Researcher: The target is the CRISPR-associated endonuclease Cas2 from Coriobacteriales.

Target sequence: MRIVVMLRPTNRRGTKTEYTAYRKRLVTLGYSLVQPEVCIRAVPSRKTAARCLRDLEEHVPTTGSICAFCMTERQFAGVRYLVGGRDYQEERVGVRTMVEL

Starting binder: DKLDRMEKALKKLLKYVDSQPLSAEWRAALRIAIFKYLRSVKSLKKAQKTGKYSKKELDRKIDLLRIQIKDLANMIEFVVAEEASQ

This is the structural model for those sequences.
């Protein structure tokens, strides 16, 4: 199961700071940024995903738009990158080549 | 051993994060995430030695953790690149 969180701050002053803090909070909870406005988290079950979705409501920004949904690992494997790739720094010596799993 | 590779990878990620020009707040958040996964690796190593889980259950937990560490590594690369461009 993958949780996908999409974040769209408004252009209002102060909203950027609030969203930056929320993103860092998501990272400490185990979410990973895949784009500036998209976070993901791999979880073991639908039950765990439901609990995680409830937890996202804590300290949520009050402006802009935040939505979240779940997908299966099979659905996530079907994600298409129409431009770029999962690692859009493809010609750099990246952390991914440093990490063998 | 998969768990040994994951631990080695997480330690490399930690050294990388500590070596990069990151804001104090980003470095702290990424370190928290790395240490969280290091604790998970240590817990699964203990479970493997004690036979706490069936082989099938243990393999599922290891595979999930591997996926999570891959996502973390990609994010670290992304964050470092974004911080460097500002």
């Amino acid at each position: 199961m993958r949780i996908v969180v999409m974040l769209r701050p408004t252009n209002r002053r102060g909203t950027k700071t609030e969203y930056t803090a929320y993103r860092k909070r998501l990272v400490t909870l185990g979410y990973s940024l895949v784009q500036p406005e998209v976070c993901i988290r791999a979880v073991p079950s639908r039950k765990t995903a439901a609990r995680c979705l409830r937890d996202l409501e804590e300290h949520v920004p009050t402006t802009g738009s935040i939505c979240a949904f779940c997908m299966t690992e099979r659905q996530f494997a079907g994600v298409r990158y129409l431009v770029g790739g999962r690692d859009y720094q493809e010609e750099r010596v990246g952390v991914r080549t440093m990490v063998e799993l | 051993d998969k768990l040994d590779r994951m631990e080695k990878a997480l330690k490399k990620l930690l050294k990388y994060v500590d070596s990069q020009p990151l804001s104090a707040e980003w470095r702290a958040a990424l370190r928290i995430a790395i240490f969280k996964y290091l604790r998970s690796v240590k817990s699964l190593k203990k479970a493997q030695k004690t036979g706490k889980y069936s082989k099938k259950e243990l393999d599922r937990k290891i595979d999930l953790l591997r996926i999570q560490i891959k996502d973390l590594a990609n994010m670290i690369e992304f964050v470092v690149a974004e911080e460097a461009s500002q």

Modeller: Every structure and binding effect here is computed rather than measured.

Researcher: Would changing the binder's lysine 12 to tyrosine, tyrosine 37 to arginine and leucine 64 to phenylalanine make binding worse or better?

Modeller: Worse, by prediction. Phe64 keeps leucine's contacts with the target's Ala42, Val43 and Pro44, but Arg37 loses a hydrogen bond to the target's Gly30 backbone. Tyr12 moves from the target's Met98 to Val95, and binder Tyr16 also leaves Met98. No single substitution can be blamed, and the starting design remains the baseline.

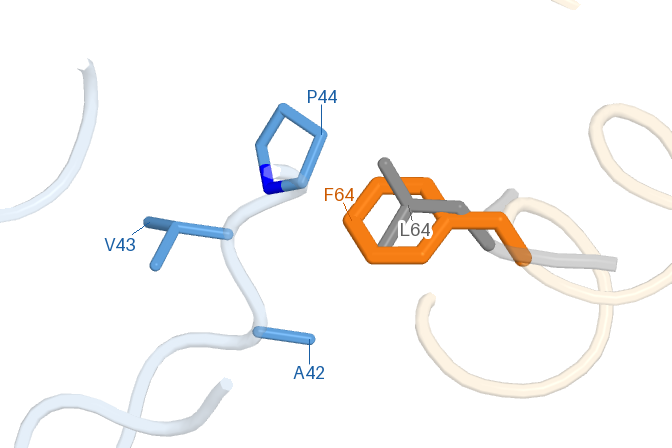
Leucine 64 to phenylalanine beside target Ala42, Val43 and Pro44, with the old side chain gray, the new orange and target residues blue. In every panel, a dashed line is a polar contact in that particular model; the discussion ignores those that don't recur across predictions.

Researcher: Evaluate lysine 36 to leucine, isoleucine 69 to leucine and asparagine 74 to glutamine: better, worse or equivalent?

Modeller: Equivalent in the predictions, so none is kept. Leu36 gives up a hydrogen bond to the target's Leu29 backbone but removes a positive charge near its Arg41, effects that may cancel. Leu69 still meets target Leu101, and Gln74 reaches target Arg96.

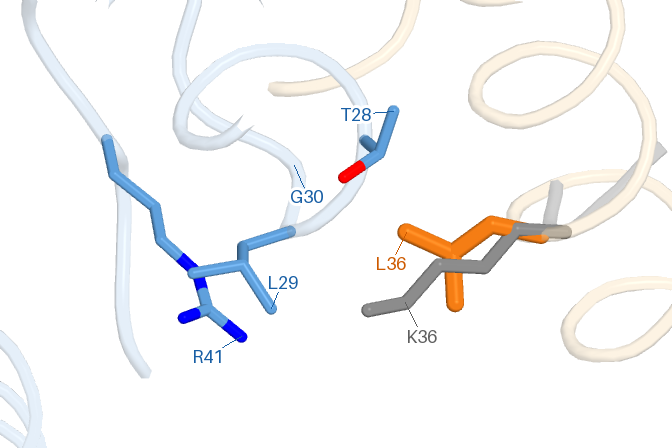
Lysine 36 to leucine near target Thr28, Leu29, Gly30 and Arg41.

Researcher: Does lysine 36 to arginine weaken or strengthen the grip?

Modeller: Neither; the modelled grip is essentially unchanged. Arginine hydrogen-bonds to the target's Thr28 backbone instead of Leu29, apparently an even trade. Lysine stays.

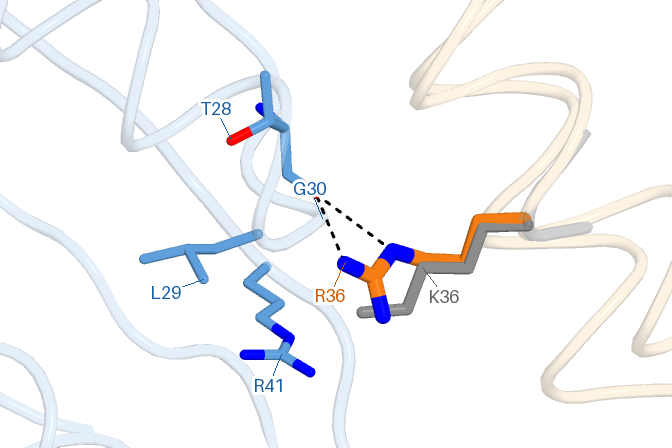
Lysine 36 to arginine near target Thr28, Leu29, Gly30 and Arg41.

Researcher: Is binding enhanced by glutamine 68 to leucine?

Modeller: No, predicted binding is greatly diminished, with no reliable docking. Gln68, on the binder's third helix, hydrogen-bonds to the backbone of the target's strand residue Ala42. Leucine cannot, which probably removes an anchor. We keep glutamine.

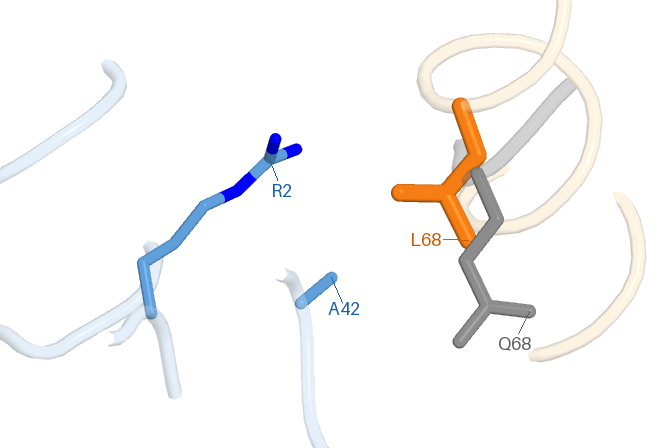
Glutamine 68 to leucine near target Arg2 and Ala42.

Researcher: With leucine 64 to alanine, does the binder hold more tightly or more loosely than the baseline?

Modeller: Far more loosely, the predictions say, and its placement becomes uncertain. Leu64 covers the target's Ala42, Val43 and Pro44, and alanine's lone methyl is probably too short for that hydrophobic patch. Leucine stays.

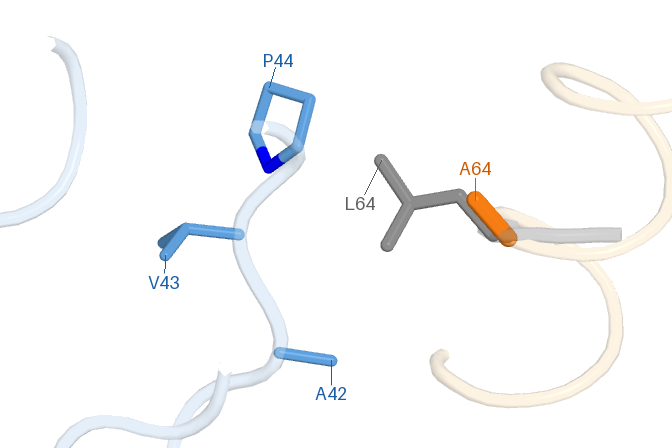
Leucine 64 to alanine, laid onto the earlier pose, beside target Ala42, Val43 and Pro44.

Researcher: Say whether methionine 75 to glycine raises binding.

Modeller: It does, by prediction, and this becomes the baseline. Met75 lay against the target's Val27, Ser32 and Leu33; glycine only grazes the last two. Yet the binder's second helix gains contacts: Trp26 with target Arg23, Ala29 with Lys24, and Ala33 with Val27. Removing bulk may let that helix settle closer, outweighing glycine's usual cost to helix stability.

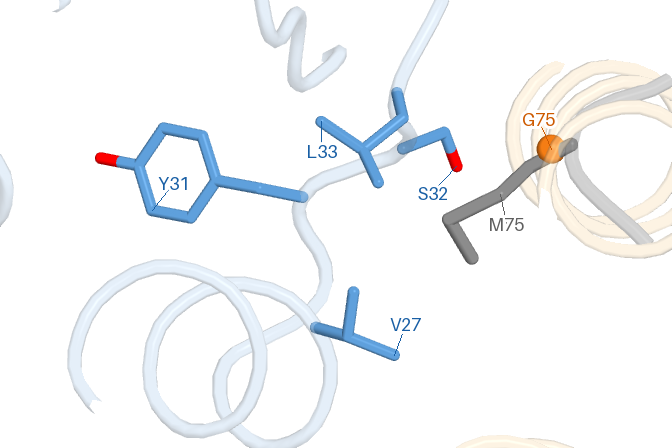
Methionine 75 to glycine near target Val27, Tyr31, Ser32 and Leu33.

Researcher: Would leucine 72 to aspartate make it worse or better?

Modeller: Much worse in the model, which finds no dependable binding position, so it is dropped. Leu72 only brushes the target's Ser32, so lost contact explains little. A charge here may be costly to bury, or may disturb the binder's own packing.

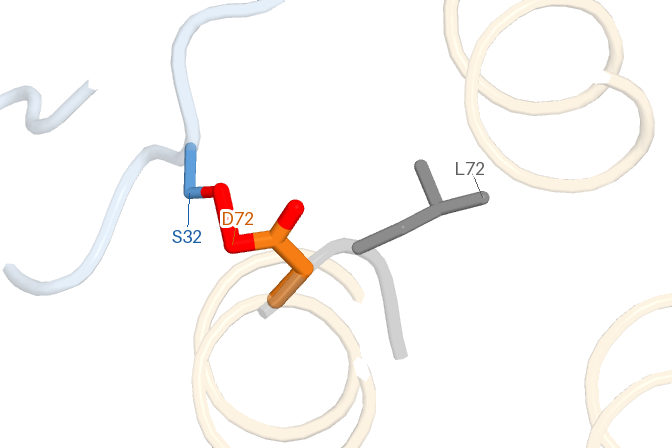
Leucine 72 to aspartate beside target Ser32.

Researcher: How do isoleucine 67 to glutamine, aspartate 71 to asparagine and leucine 72 to tyrosine rate together?

Modeller: As a far worse predicted binder, with no trustworthy docking. Asp71 forms a salt bridge with the target's Arg2, which neutral asparagine cannot preserve. Ile67 and Leu72 make little target contact, though their replacements could disrupt packing. The causes are inseparable, and all three are dropped.

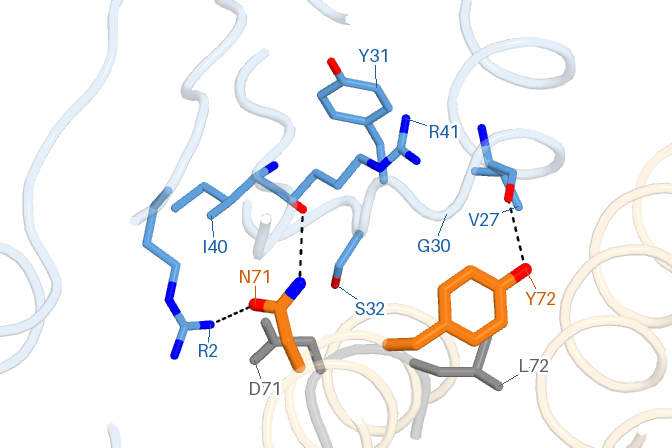
Aspartate 71 to asparagine and leucine 72 to tyrosine near target Arg2, Val27, Ser32 and Arg41.

Researcher: Do tyrosine 16 to phenylalanine, alanine 29 to glutamate and leucine 64 to tryptophan weaken or strengthen the grip?

Modeller: They greatly weaken the computed grip, and the baseline stands. The binder shifts, Phe16 loses the target's Met98, and Glu29 leaves its Lys24. Trp64 still covers the same target patch as leucine. Both aromatics at 64 appear in weaker designs, but neither appears alone, so crowding is only a possibility.

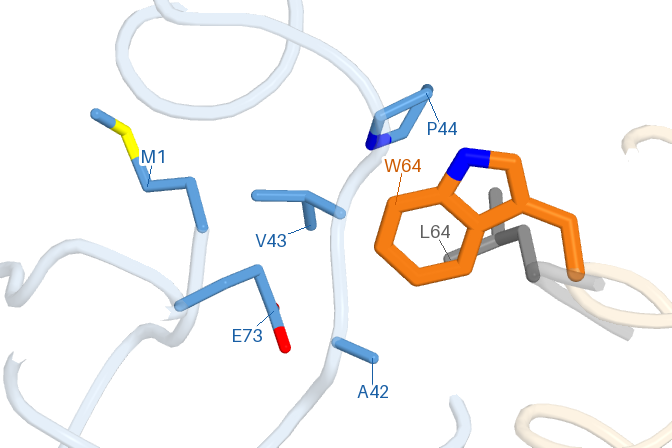
Leucine 64 to tryptophan beside target Ala42, Val43 and Pro44.

Researcher: Does phenylalanine 78 to glutamate enhance binding?

Modeller: No, predicted binding is essentially unaltered. The ring spans the target's Leu33 through Pro36, while glutamate retains only Leu33. A new salt bridge from binder Glu82 to target Arg23 may compensate. Phenylalanine stays.

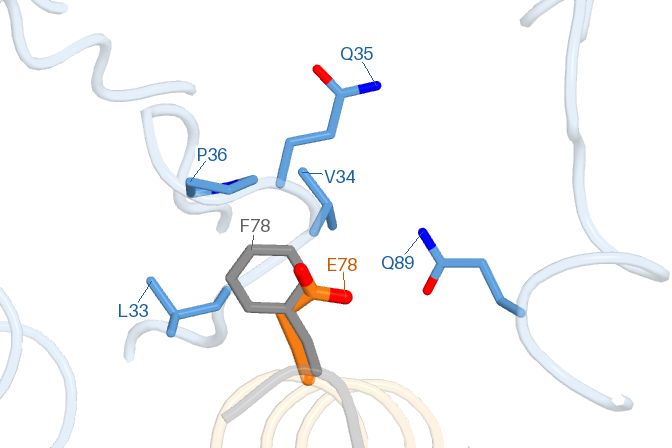
Phenylalanine 78 to glutamate near target Leu33, Val34, Gln35 and Pro36.

Researcher: Does serine 23 to asparagine bind more tightly or more loosely?

Modeller: Neither; it is expected to bind about as well. Both small polar residues sit in a binder loop and just skim the target's Lys24, so little changes. We keep serine.

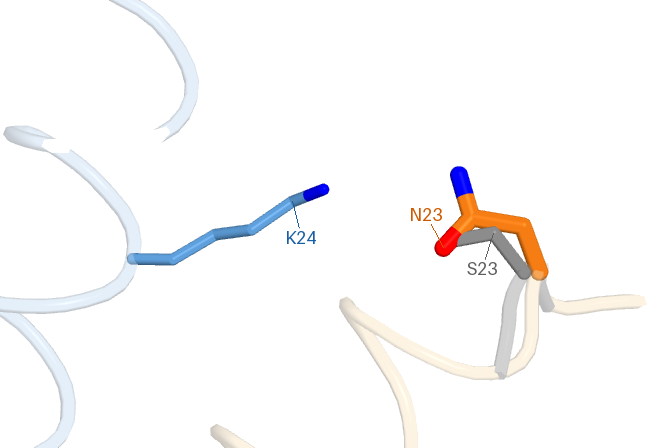
Serine 23 to asparagine beside target Lys24.

Researcher: Say whether isoleucine 69 to tryptophan raises binding.

Modeller: It doesn't; it lowers predicted binding and is dropped. Isoleucine rests against the target's terminal Leu101, whereas tryptophan meets Met98 instead. Binder Lys70 also loses Leu101, and Leu64 loses target Val43. Since leucine at 69 was tolerated in round two, the large ring probably fits poorly.

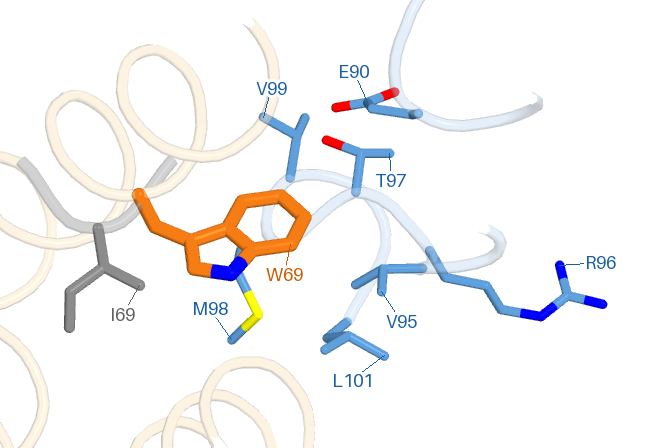
Isoleucine 69 to tryptophan near target Val95, Met98, Val99 and Leu101.

Researcher: Would lysine 12 to arginine, glutamate 77 to aspartate and alanine 81 to asparagine make binding worse or better?

Modeller: Neither, as modelled, so the baseline holds. Arg12 adds a hydrogen bond to the target's Met98 backbone, and Asn81 reaches its Arg92. The shorter Asp77 keeps target Val95 but loses Gln89 and Val93, perhaps offsetting those gains.

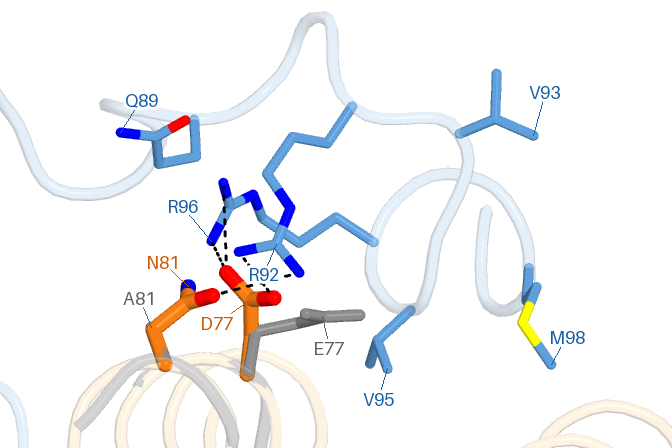
Glutamate 77 to aspartate and alanine 81 to asparagine near target Gln89, Arg92, Val93 and Val95.

Researcher: Evaluate alanine 29 to leucine, isoleucine 32 to glutamate and glutamate 77 to leucine.

Modeller: A worse binder by prediction, so none carries forward. Leu77 finds hydrophobic partners in the target's Val93, Val95 and Met98. However, the binder shifts: Leu29 leaves target Lys24, Glu32 loses Thr28, and binder Trp26 loses Arg23 and Val27. Disturbing the second helix plausibly costs more than Leu77 offers.

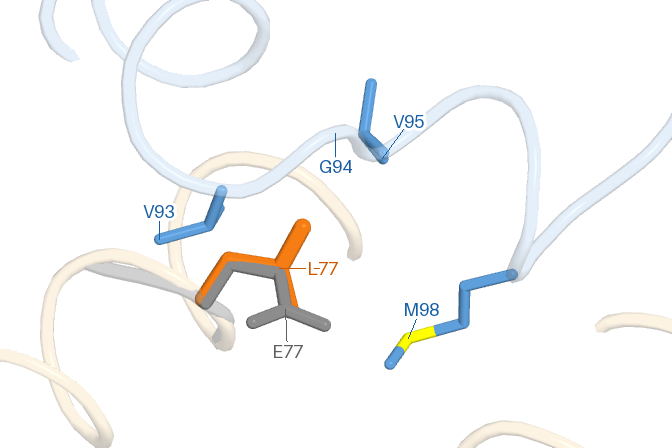
Glutamate 77 to leucine, with the old binder laid onto the new pose, near target Val93, Val95 and Met98.

Researcher: Do alanine 9 to threonine, glutamate 25 to aspartate and tyrosine 37 to glutamate weaken or strengthen the grip?

Modeller: They strengthen the predicted grip, and all three enter the baseline. On the first helix, Thr9 keeps alanine's contact with the target's Val99, adds Leu101, and hydrogen-bonds to the backbone at Met98 and Glu100. Threonine's methyl and hydroxyl suit that mixed surface. Asp25 adds a salt bridge to target Lys24, while Glu37 loses only a glancing contact with Gly30. Binder Lys12 and Glu82 also pair with target Glu100 and Arg23, respectively. The credit belongs to the set.

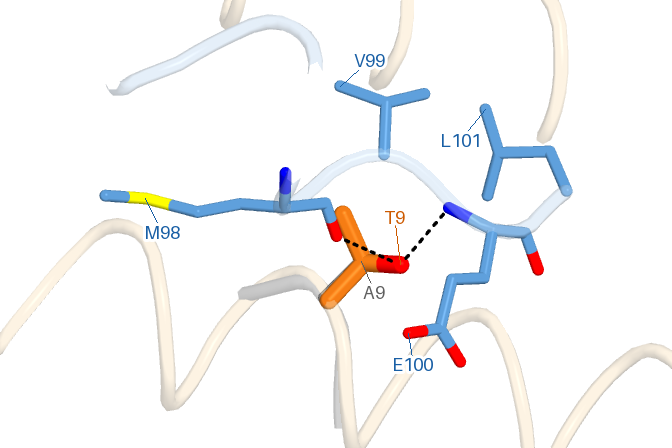
Alanine 9 to threonine beside target Met98, Val99, Glu100 and Leu101.

Researcher: Is binding enhanced by aspartate 25 to asparagine, arginine 66 to histidine and glutamate 77 to tryptophan?

Modeller: No, computed binding is diminished, and they are dropped. Asn25 loses the salt bridge to target Lys24, while His66 still touches target Leu101. Trp77 spreads over the target's Glu90, Val93 and Val95 through Thr97, but binder Thr9 loses its backbone hydrogen bonds and Lys12 its salt bridge. The added packing apparently cannot repay those polar losses.

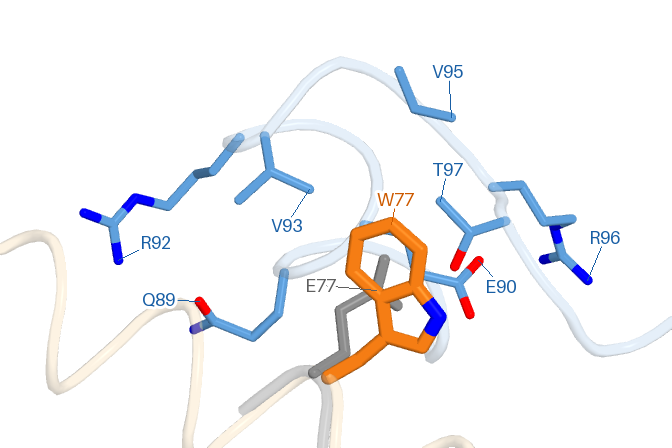
Glutamate 77 to tryptophan near target Glu90, Val93, Val95, Arg96 and Thr97.

Researcher: Which design is best overall?

Modeller: The one from round fifteen, carrying Thr9, Asp25, Glu37 and Gly75. It is predicted to bind far better than the start, with a confidently modelled interface.

Its sequence: DKLDRMEKTLKKLLKYVDSQPLSADWRAALRIAIFKELRSVKSLKKAQKTGKYSKKELDRKIDLLRIQIKDLANGIEFVVAEEASQ

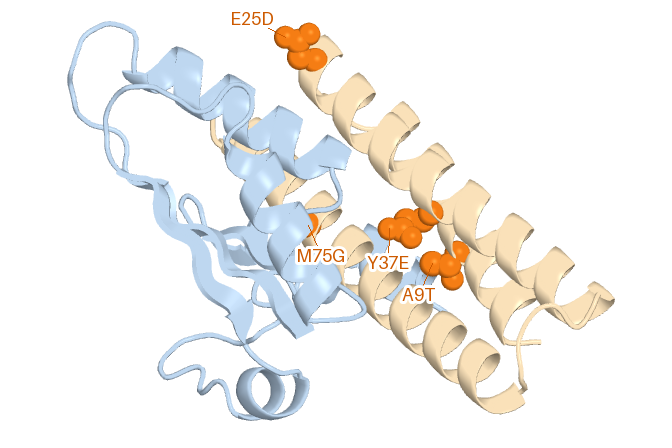
The final complex, with the target pale blue, the binder pale orange and side chains differing from the start as orange spheres.

Researcher: What does this target want from a binder?

Modeller: The predictions favor a third helix with leucine at 64 over the target's Ala42 to Pro44, glutamine at 68 bonding to its Ala42 backbone, a moderately sized aliphatic residue at 69, leucine at 72 and glycine at 75. Single substitutions support those choices.

With less certainty, from combined substitutions, they favor acidic binder residues at 71 and 25, facing target Arg2 and Lys24, and Thr9 and Lys12 along the target's C-terminal tail. Binder Trp26, Ala29 and Ile32 lie against the target helix around Lys24 and Thr28, and appear best left undisturbed. Binder positions 23, 36 and 78 tolerate the changes tried.

Avoid shrinking 64 to alanine, removing the amide at 68, charging 72 or putting tryptophan at 69. Extra bulk helps little in these predictions if it displaces existing contacts.